A helical surface that mixes hydrocarbon with polar groups poses two chemical problems for a binder. Its nonpolar side chains need to be covered closely, while any polar group stripped of water needs a new partner. The target here, a Sec20 family protein from flowering plants (Mesangiospermae), presents such a surface, with leucines and a phenylalanine lying among glutamines, a serine and a glutamate.

The target sequence is: MDGVTQAVENLKKEWGQAVSQLDENITAIESCGKTGKGTEEANYLPRLNGSAQDALQLLKSLQFQLDLLAQQLPTFDEVQSGQATLKSWDEQYKKLRISLRNANL

The binder is a nanobody, which starts as: QVQLQESGGGLVQPGGSLRLSCAASGLTSSIAVMSWYRQAPGKERELVATTLLQFDAPQYADSVKGRFTISRDNAKNTVSLQMNSLKPEDTAVYYCNLEAVRGGGLHSYWGQGTQVTVSS

A model of the two together, with the target as the first chain:
């Protein structure tokens, strides 16, 4: 596996980790809304939202990096597969942004 | 600890050339994007040129295509911006930016900036 292909696989791994973190943050924010706060520390919800925004920014950066890197893949089929991944990531990103907004309503 | 150092700015006449350089220290082996931005007085900061540090993948703003060339020296963790056919409109502070993904986080680093002035 060449260096470009290995780098693309690394980006996909980072994507999965960032999505998982964002999902956890969204779930935690939803739980705060349902339980009415209880005894949570004053910085809990701001920390969750800050972490969620950091994850969203990371997702945007990964999309940008994959766009640049996929152009360097060795075959036409691999370049096209990278473009399909970018499209899927864009749709997933949009859904996660909406979910975060709804969790805070 | 990543640090960025720009150099190569200065005063030049229209039609002249300058070469900016940005050296990164403390960079790990992760994929990184290095970019040049510029900000003229009263304007928003704008992307000028970008590339992956480890792979040639240059992209340029339309306003500089054909005149500016971004290049990399991976052995020195350095990117350069060759600026030819300079115009007064290119007058700005030029900033080097590095974005890297490390340990599941995004890290963005900025240089201090270097002034480019194109004037008669």

All structures and binding outcomes described here come from computational prediction, and none has been measured. Residues are numbered sequentially along each chain, without an antibody numbering scheme.

In the starting model, all three binding loops meet the target. From CDR1, Ile31 lies against target Ala7, and Val33 against target Phe64 and Gln65. CDR2 covers target Gly3, Val4, Ala7, Phe64, Leu68 and Leu69, while CDR3 reaches target Glu14 and the region around Leu58. Each variant is made from, and compared with, the best design so far, called the reference. Mutations always refer to the binder.

Gly105Lys is predicted to boost binding. The CDR3 glycine only grazes target Leu58, and the lysine finds no lasting partner, although binder Ala57 in CDR2 now settles against target Leu68. The local contacts do not explain the gain. Lys105 is carried forward.

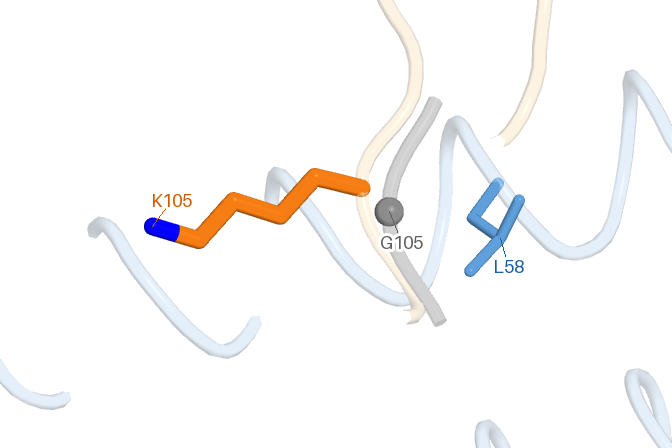
Gly105Lys is shown near target Leu58, with the old residue in gray, the new side chain in orange and the target in blue. These views use one predicted model apiece and draw its polar contacts as dashes; only those that persist from model to model count as bonds in the text.

Thr51Leu + Ala57Val is predicted to diminish binding. In the reference, binder Thr51 brushes target Leu68, and Ala57 rests against target Leu68 and Gln72. The variant cannot be placed reliably, so its contacts are unknown. This part of CDR2 may lack room for larger side chains, but neither mutation can be singled out, and neither is kept.

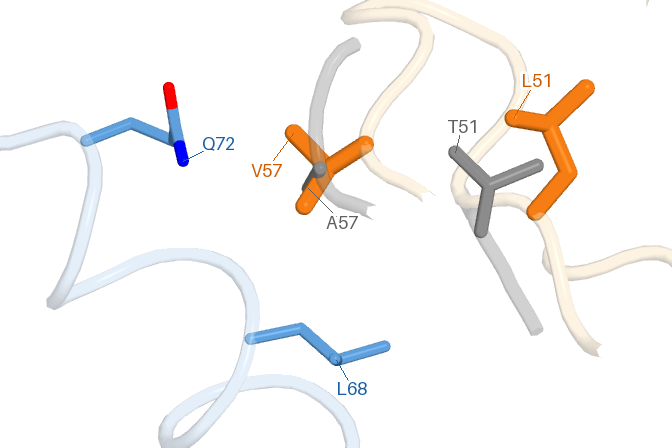
Thr51Leu + Ala57Val is shown with target Leu68 and Gln72.

For Leu52Val + Val101Leu, the prediction is greatly diminished binding. Binder Leu52 normally covers target Leu68 and Leu69, while Val101 in CDR3 meets target Leu58. Shortening one side chain could leave a gap and lengthening the other could cause crowding, but no dependable model of the complex emerges to distinguish these possibilities. The reference stands.

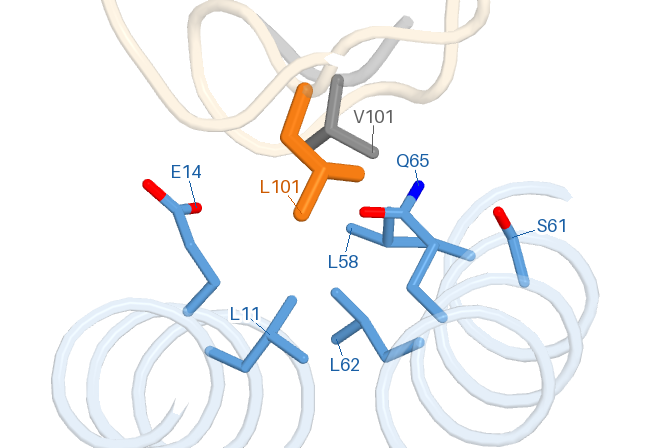
Val101Leu appears among target Leu11, Glu14, Leu58, Ser61, Leu62 and Gln65.

Val33Met + Pro58Thr gives a large boost in predicted binding. Met33 lies against target Phe64 and Gln65, as the valine did, and Thr58 in CDR2 lightly touches target Leu68, where proline had no stable contact. Elsewhere, binder Ile31 gains contact with target Asn10, Gln59 meets target Phe64, and Glu99 forms a hydrogen bond to target Ser61. The longer, flexible methionine may fit the surface better, or removing proline may free the backbone. The credit cannot be divided, and both mutations enter the reference.

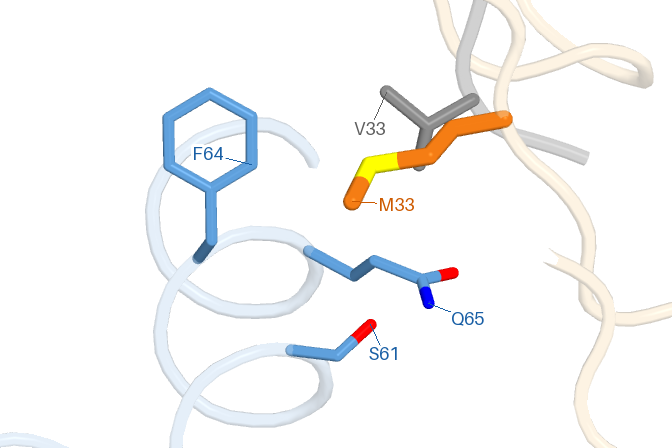
Val33Met is shown beside target Ser61, Phe64 and Gln65.

Lys105Met leaves predicted binding about the same. Either side chain only skims target Leu58, which suggests that a positive charge is not required at this peripheral position. The reference keeps lysine.

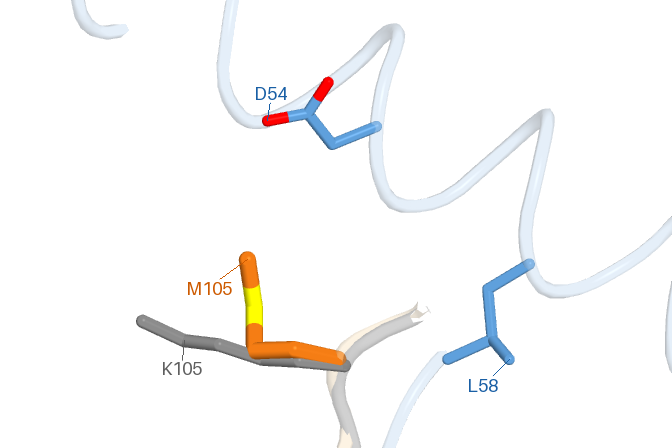
Lys105Met is drawn with target Asp54 and Leu58.

Leu106Asp is predicted to diminish binding. The CDR3 leucine lies against target Gln57, Leu58 and Ser61. Aspartate keeps these neighbors and adds hydrogen bonds to the glutamine and serine, while binder Lys105 gains a salt bridge to target Asp54. However, the hydrogen bonds from binder Glu99 to target Ser61 and from the backbone of binder Asp56 to target Gln72 disappear, as does the contact of Ile31 with target Asn10. The new polar bonds probably fail to repay these losses and the cost of taking a carboxylate out of water. Leu106 stays.

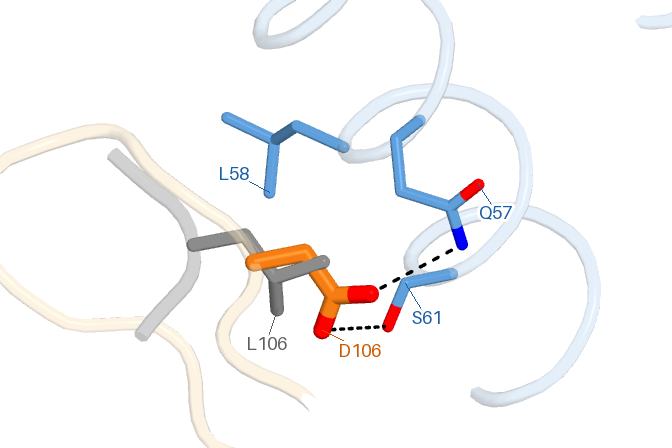
Leu106Asp is shown with target Gln57, Leu58 and Ser61.

A boost in binding is predicted for Ala32Ser + Leu52Phe. Ser32 in CDR1 gives up alanine's faint contact with target Gln65, while Phe52 covers the same target residues as leucine: Gln65, Leu68 and Leu69. Binder Ile31 moves from target Asn10 to Ala7, and target Gln72 trades its hydrogen bond with binder Asp56 for contact with binder Ala57. A broad aromatic ring may cover the leucine patch more fully, although this pair alone cannot establish that. Both mutations are carried forward.

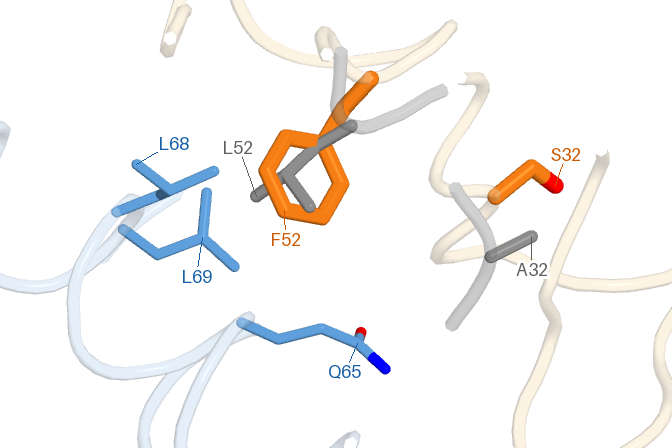
Ala32Ser + Leu52Phe appears with target Gln65, Leu68 and Leu69.

Phe55Tyr diminishes predicted binding. Both rings at this CDR2 position lie against target Gly3, Val4, Ala7 and Leu69, and nearby binder Ala57 exchanges target Gln72 for Leu69. None of the residues around the ring has a polar side chain, so the added hydroxyl plausibly loses water without finding a replacement partner. Phenylalanine is retained.

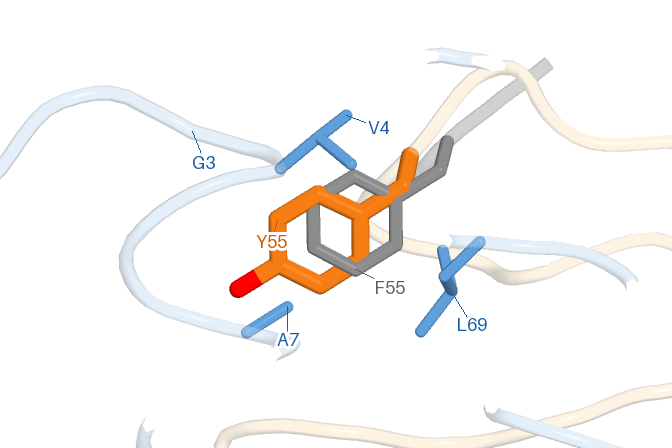
Phe55Tyr is shown among target Gly3, Val4, Ala7 and Leu69.

Gly104Leu + Ser108Asp, both in CDR3, is predicted to diminish binding sharply. The backbone of Gly104 forms a hydrogen bond to target Glu14, whereas Leu104 instead leans on target Gln17 and Leu58. Binder Val101 loses target Glu14 and Leu62, and Ala57 loses target Gln72. Position 108 has no persistent contact before or after. The visible changes center on the loop around position 104, but either mutation could contribute, and both are discarded.

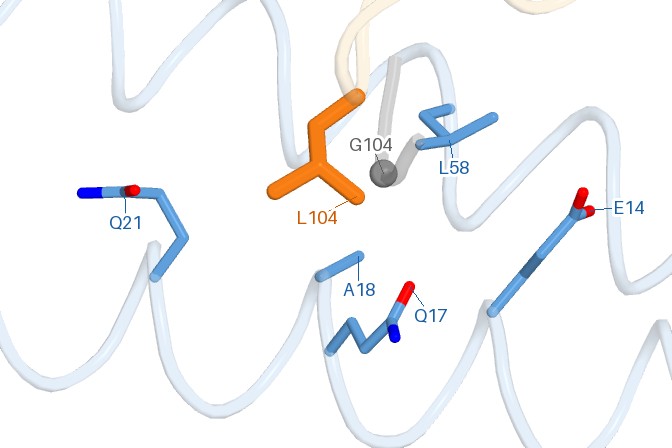
Gly104Leu is drawn with target Glu14, Gln17, Ala18, Gln21 and Leu58.

Gly104Leu alone is also predicted to diminish binding, though less severely. Leucine again exchanges the backbone bond to target Glu14 for contact with target Gln17 and Leu58. Binder Ala57, Glu99 and Val101 lose their links to target Gln72, Ser61 and Leu62, respectively. Glycine probably permits a close approach or a loop shape that leucine cannot match, and it stays. The milder result suggests that Asp108 added a penalty in the preceding variant, despite making no steady contact.

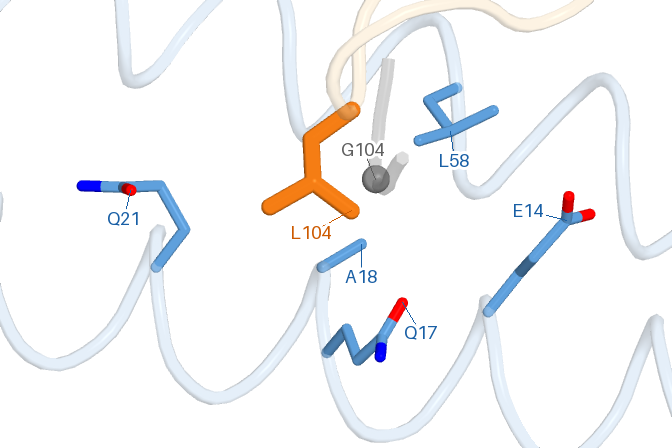
The single mutation Gly104Leu is shown near target Glu14, Gln17, Ala18, Gln21 and Leu58.

With Phe55Tyr + Lys105Arg, binding is predicted to diminish. Tyr55 keeps the ring's contacts with target Gly3, Val4, Ala7 and Leu69. Arg105 brushes target Leu58, as lysine does, and only just reaches target Asp54. The outcome resembles that of tyrosine alone, so arginine offers no evident compensation. Neither mutation is kept.

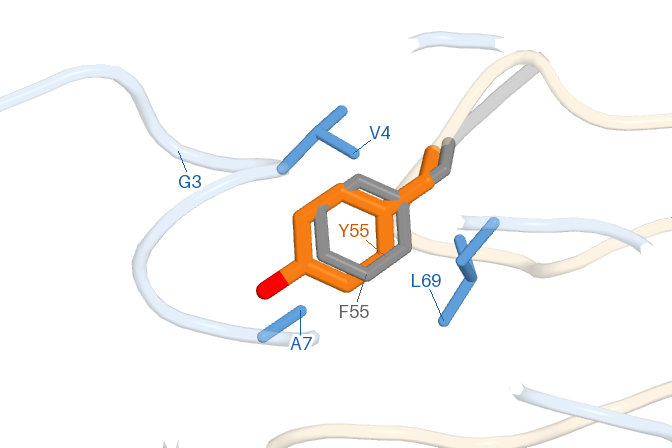
Phe55Tyr appears beside target Gly3, Val4, Ala7 and Leu69.

The reversion Phe52Leu is predicted to diminish binding greatly. Leucine still covers target Leu68 and Leu69 but no longer meets target Gln65. Binder Asp56 regains its backbone bond to target Gln72, while binder Ile31, Ala57 and Val101 lose target Ala7, Gln72 and Leu62, respectively. Because Ser32 is still present, this variant isolates position 52 and points to phenylalanine as the source of the earlier paired gain. Phe52 remains.

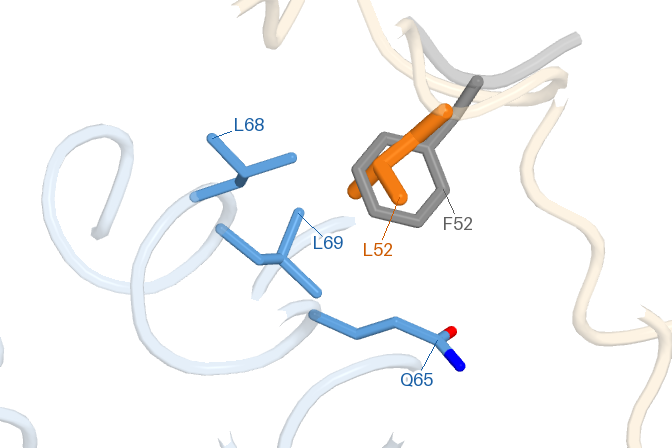
Phe52Leu is shown with target Gln65, Leu68 and Leu69.

Gly103Ser makes little difference to predicted binding. This CDR3 glycine sits at the fringe of target Glu14 and Gln17. Serine gains a backbone hydrogen bond to that glutamate, while binder Ala57 loses target Gln72. An added hydrogen bond need not improve the interface as a whole, and the reference is unchanged.

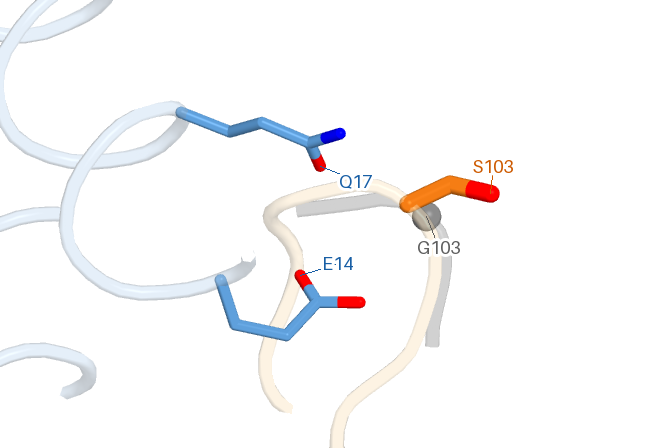
Gly103Ser is drawn beside target Glu14 and Gln17.

Gly104Trp strongly diminishes predicted binding. The variant has no reliably modelled position on the target, so the fate of the backbone bond to target Glu14 cannot be seen. Together with the leucine result, this suggests that the loop tolerates bulk poorly here. Glycine is retained.

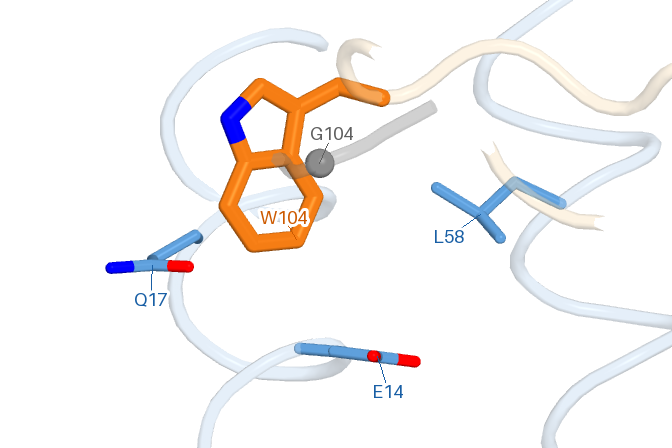
Gly104Trp is shown with target Glu14, Gln17 and Leu58.

Phe55Tyr + Gly104Leu is predicted to diminish binding by a large margin. The nanobody shifts on the helices. Tyr55 finds a hydrogen bond to target Asn10 but leaves target Val4 and Leu69, and Leu104 trades the bond to target Glu14 for contact with target Gln17, Gln21 and Leu58. Binder Thr58 and Lys105 gain partners, but Ile31, Thr50 and Ala57 lose target Ala7, Phe64 and Leu68, respectively. The separate penalties appear to compound, and the pair is dropped.

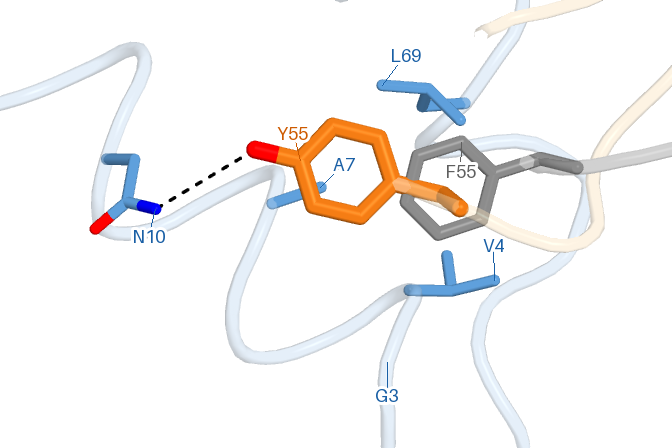
Phe55Tyr is shown among target Gly3, Val4, Ala7, Asn10 and Leu69.

Diminished binding is predicted for Gly103Arg + Gly104Leu. Arg103 loses glycine's light contact with target Glu14 and Gln17 and forms no salt bridge, despite the nearby carboxylate. Leu104 again gives up the backbone bond for contact with target Gln17 and Leu58. The other losses match those of Gly104Leu alone, so leucine probably accounts for the result. The reference stands.

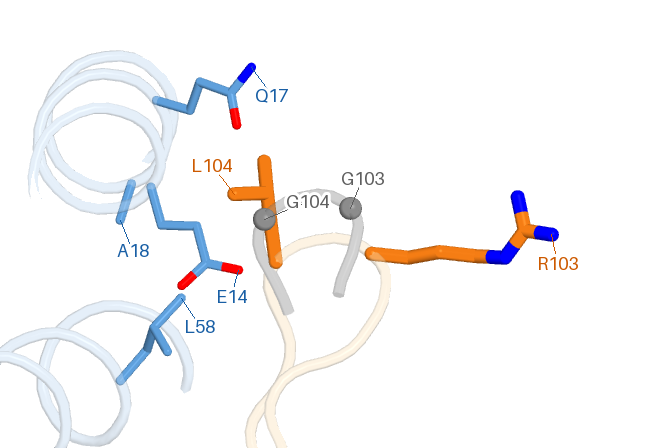
Gly103Arg + Gly104Leu appears with target Glu14, Gln17, Ala18 and Leu58.

Glu99Asp leaves predicted binding essentially unchanged. The shorter CDR3 side chain keeps its charge but only grazes target Ser61, to which glutamate forms a hydrogen bond. That bond therefore seems dispensable. Glu99 stays in the reference.

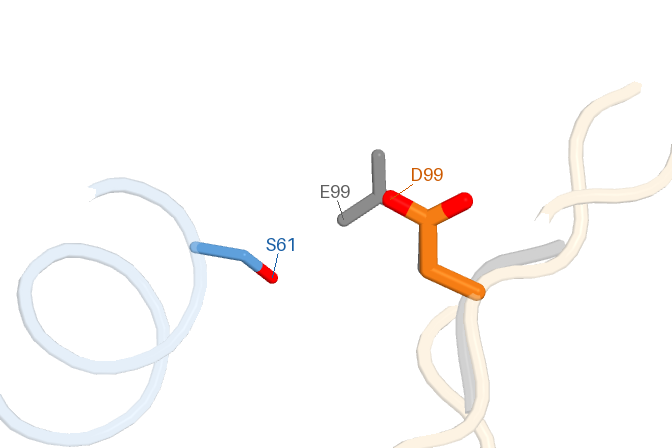
Glu99Asp is shown beside target Ser61.

Gln59Val + Gly103Thr is predicted to diminish binding severely. In CDR2, Gln59 spans target Phe64 and Leu68, but valine reaches only the leucine. Thr103 loses glycine's marginal contacts. The nanobody shifts, bringing framework Leu47 against target Leu68 and separating binder Ile31, Thr50 and Phe55 from target Ala7, Phe64 and Val4, respectively. Lost reach at position 59 or a branched side chain at 103 could be responsible, and neither mutation is kept.

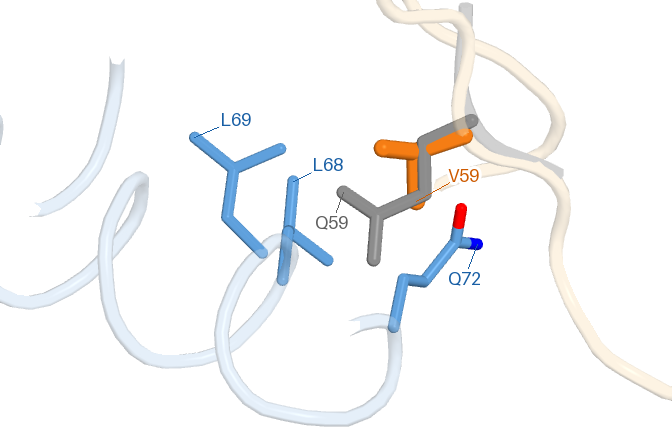
Gln59Val is shown with target Leu68, Leu69 and Gln72, with the old binder superimposed on the new pose.

For Glu99Leu, predicted binding is greatly diminished. Leucine only skims target Ser61, losing the hydrogen bond, and binder Ala57 loses target Gln72. Since aspartate gives up the same bond without a penalty, the likelier cause is the loss of charge or polarity, or an awkward fit of the leucine. The mutation is discarded.

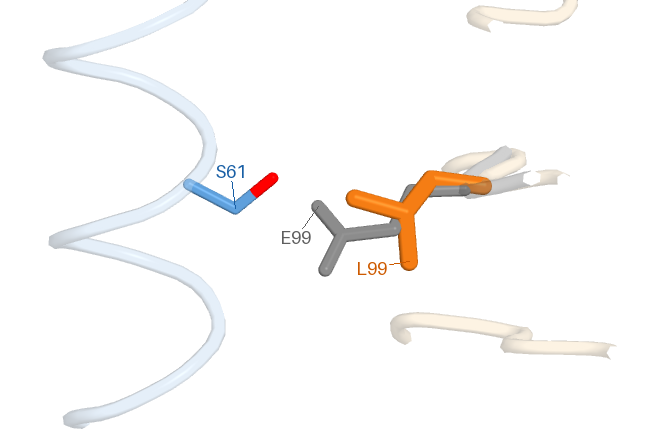
Glu99Leu is drawn next to target Ser61.

The best design overall carries Ala32Ser + Val33Met + Leu52Phe + Pro58Thr + Gly105Lys. Together these mutations are predicted to boost binding greatly over the starting nanobody, and the interface is modelled with confidence.

Its sequence is: QVQLQESGGGLVQPGGSLRLSCAASGLTSSISMMSWYRQAPGKERELVATTFLQFDATQYADSVKGRFTISRDNAKNTVSLQMNSLKPEDTAVYYCNLEAVRGGKLHSYWGQGTQVTVSS

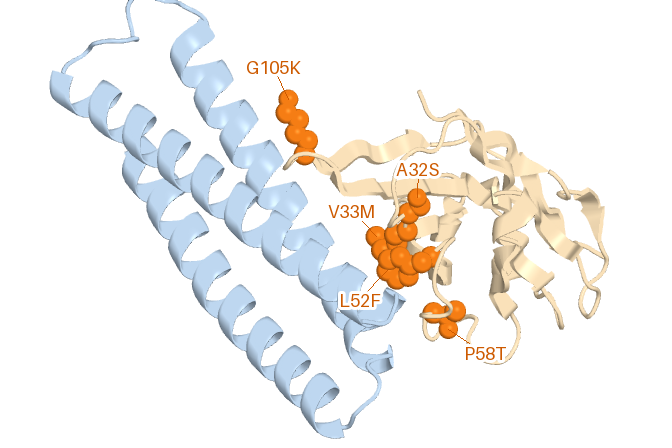
The final complex is shown with the target in pale blue, the binder in pale orange and the side chains that differ from the start as orange spheres.

Against this target, the predictions favor aromatic coverage of the nonpolar surface by CDR2. Binder Phe52 does better than leucine over target Gln65, Leu68 and Leu69, and Phe55 does better than tyrosine against target Gly3, Val4, Ala7 and Leu69. Binder Met33, Leu47, Thr50 and Gln59 surround target Phe64, with the methionine supported only in combination with Thr58. Paired mutations likewise give tentative support to keeping a small Ala57, a long Gln59 and Val101.

In CDR3, the predictions favor glycine at 104, with its backbone bonded to target Glu14, leucine at 106 against target Leu58 and Ser61, and an acidic residue at 99. Binder position 105 accepts lysine or methionine, and 103 accepts glycine or serine. The changes to avoid are bulk at 104, a hydroxyl on the ring at 55, a carboxylate at 106 and leucine at 99. Preserving the nonpolar fit and the shape of the loops appears to matter more at this site than adding hydrogen bonds.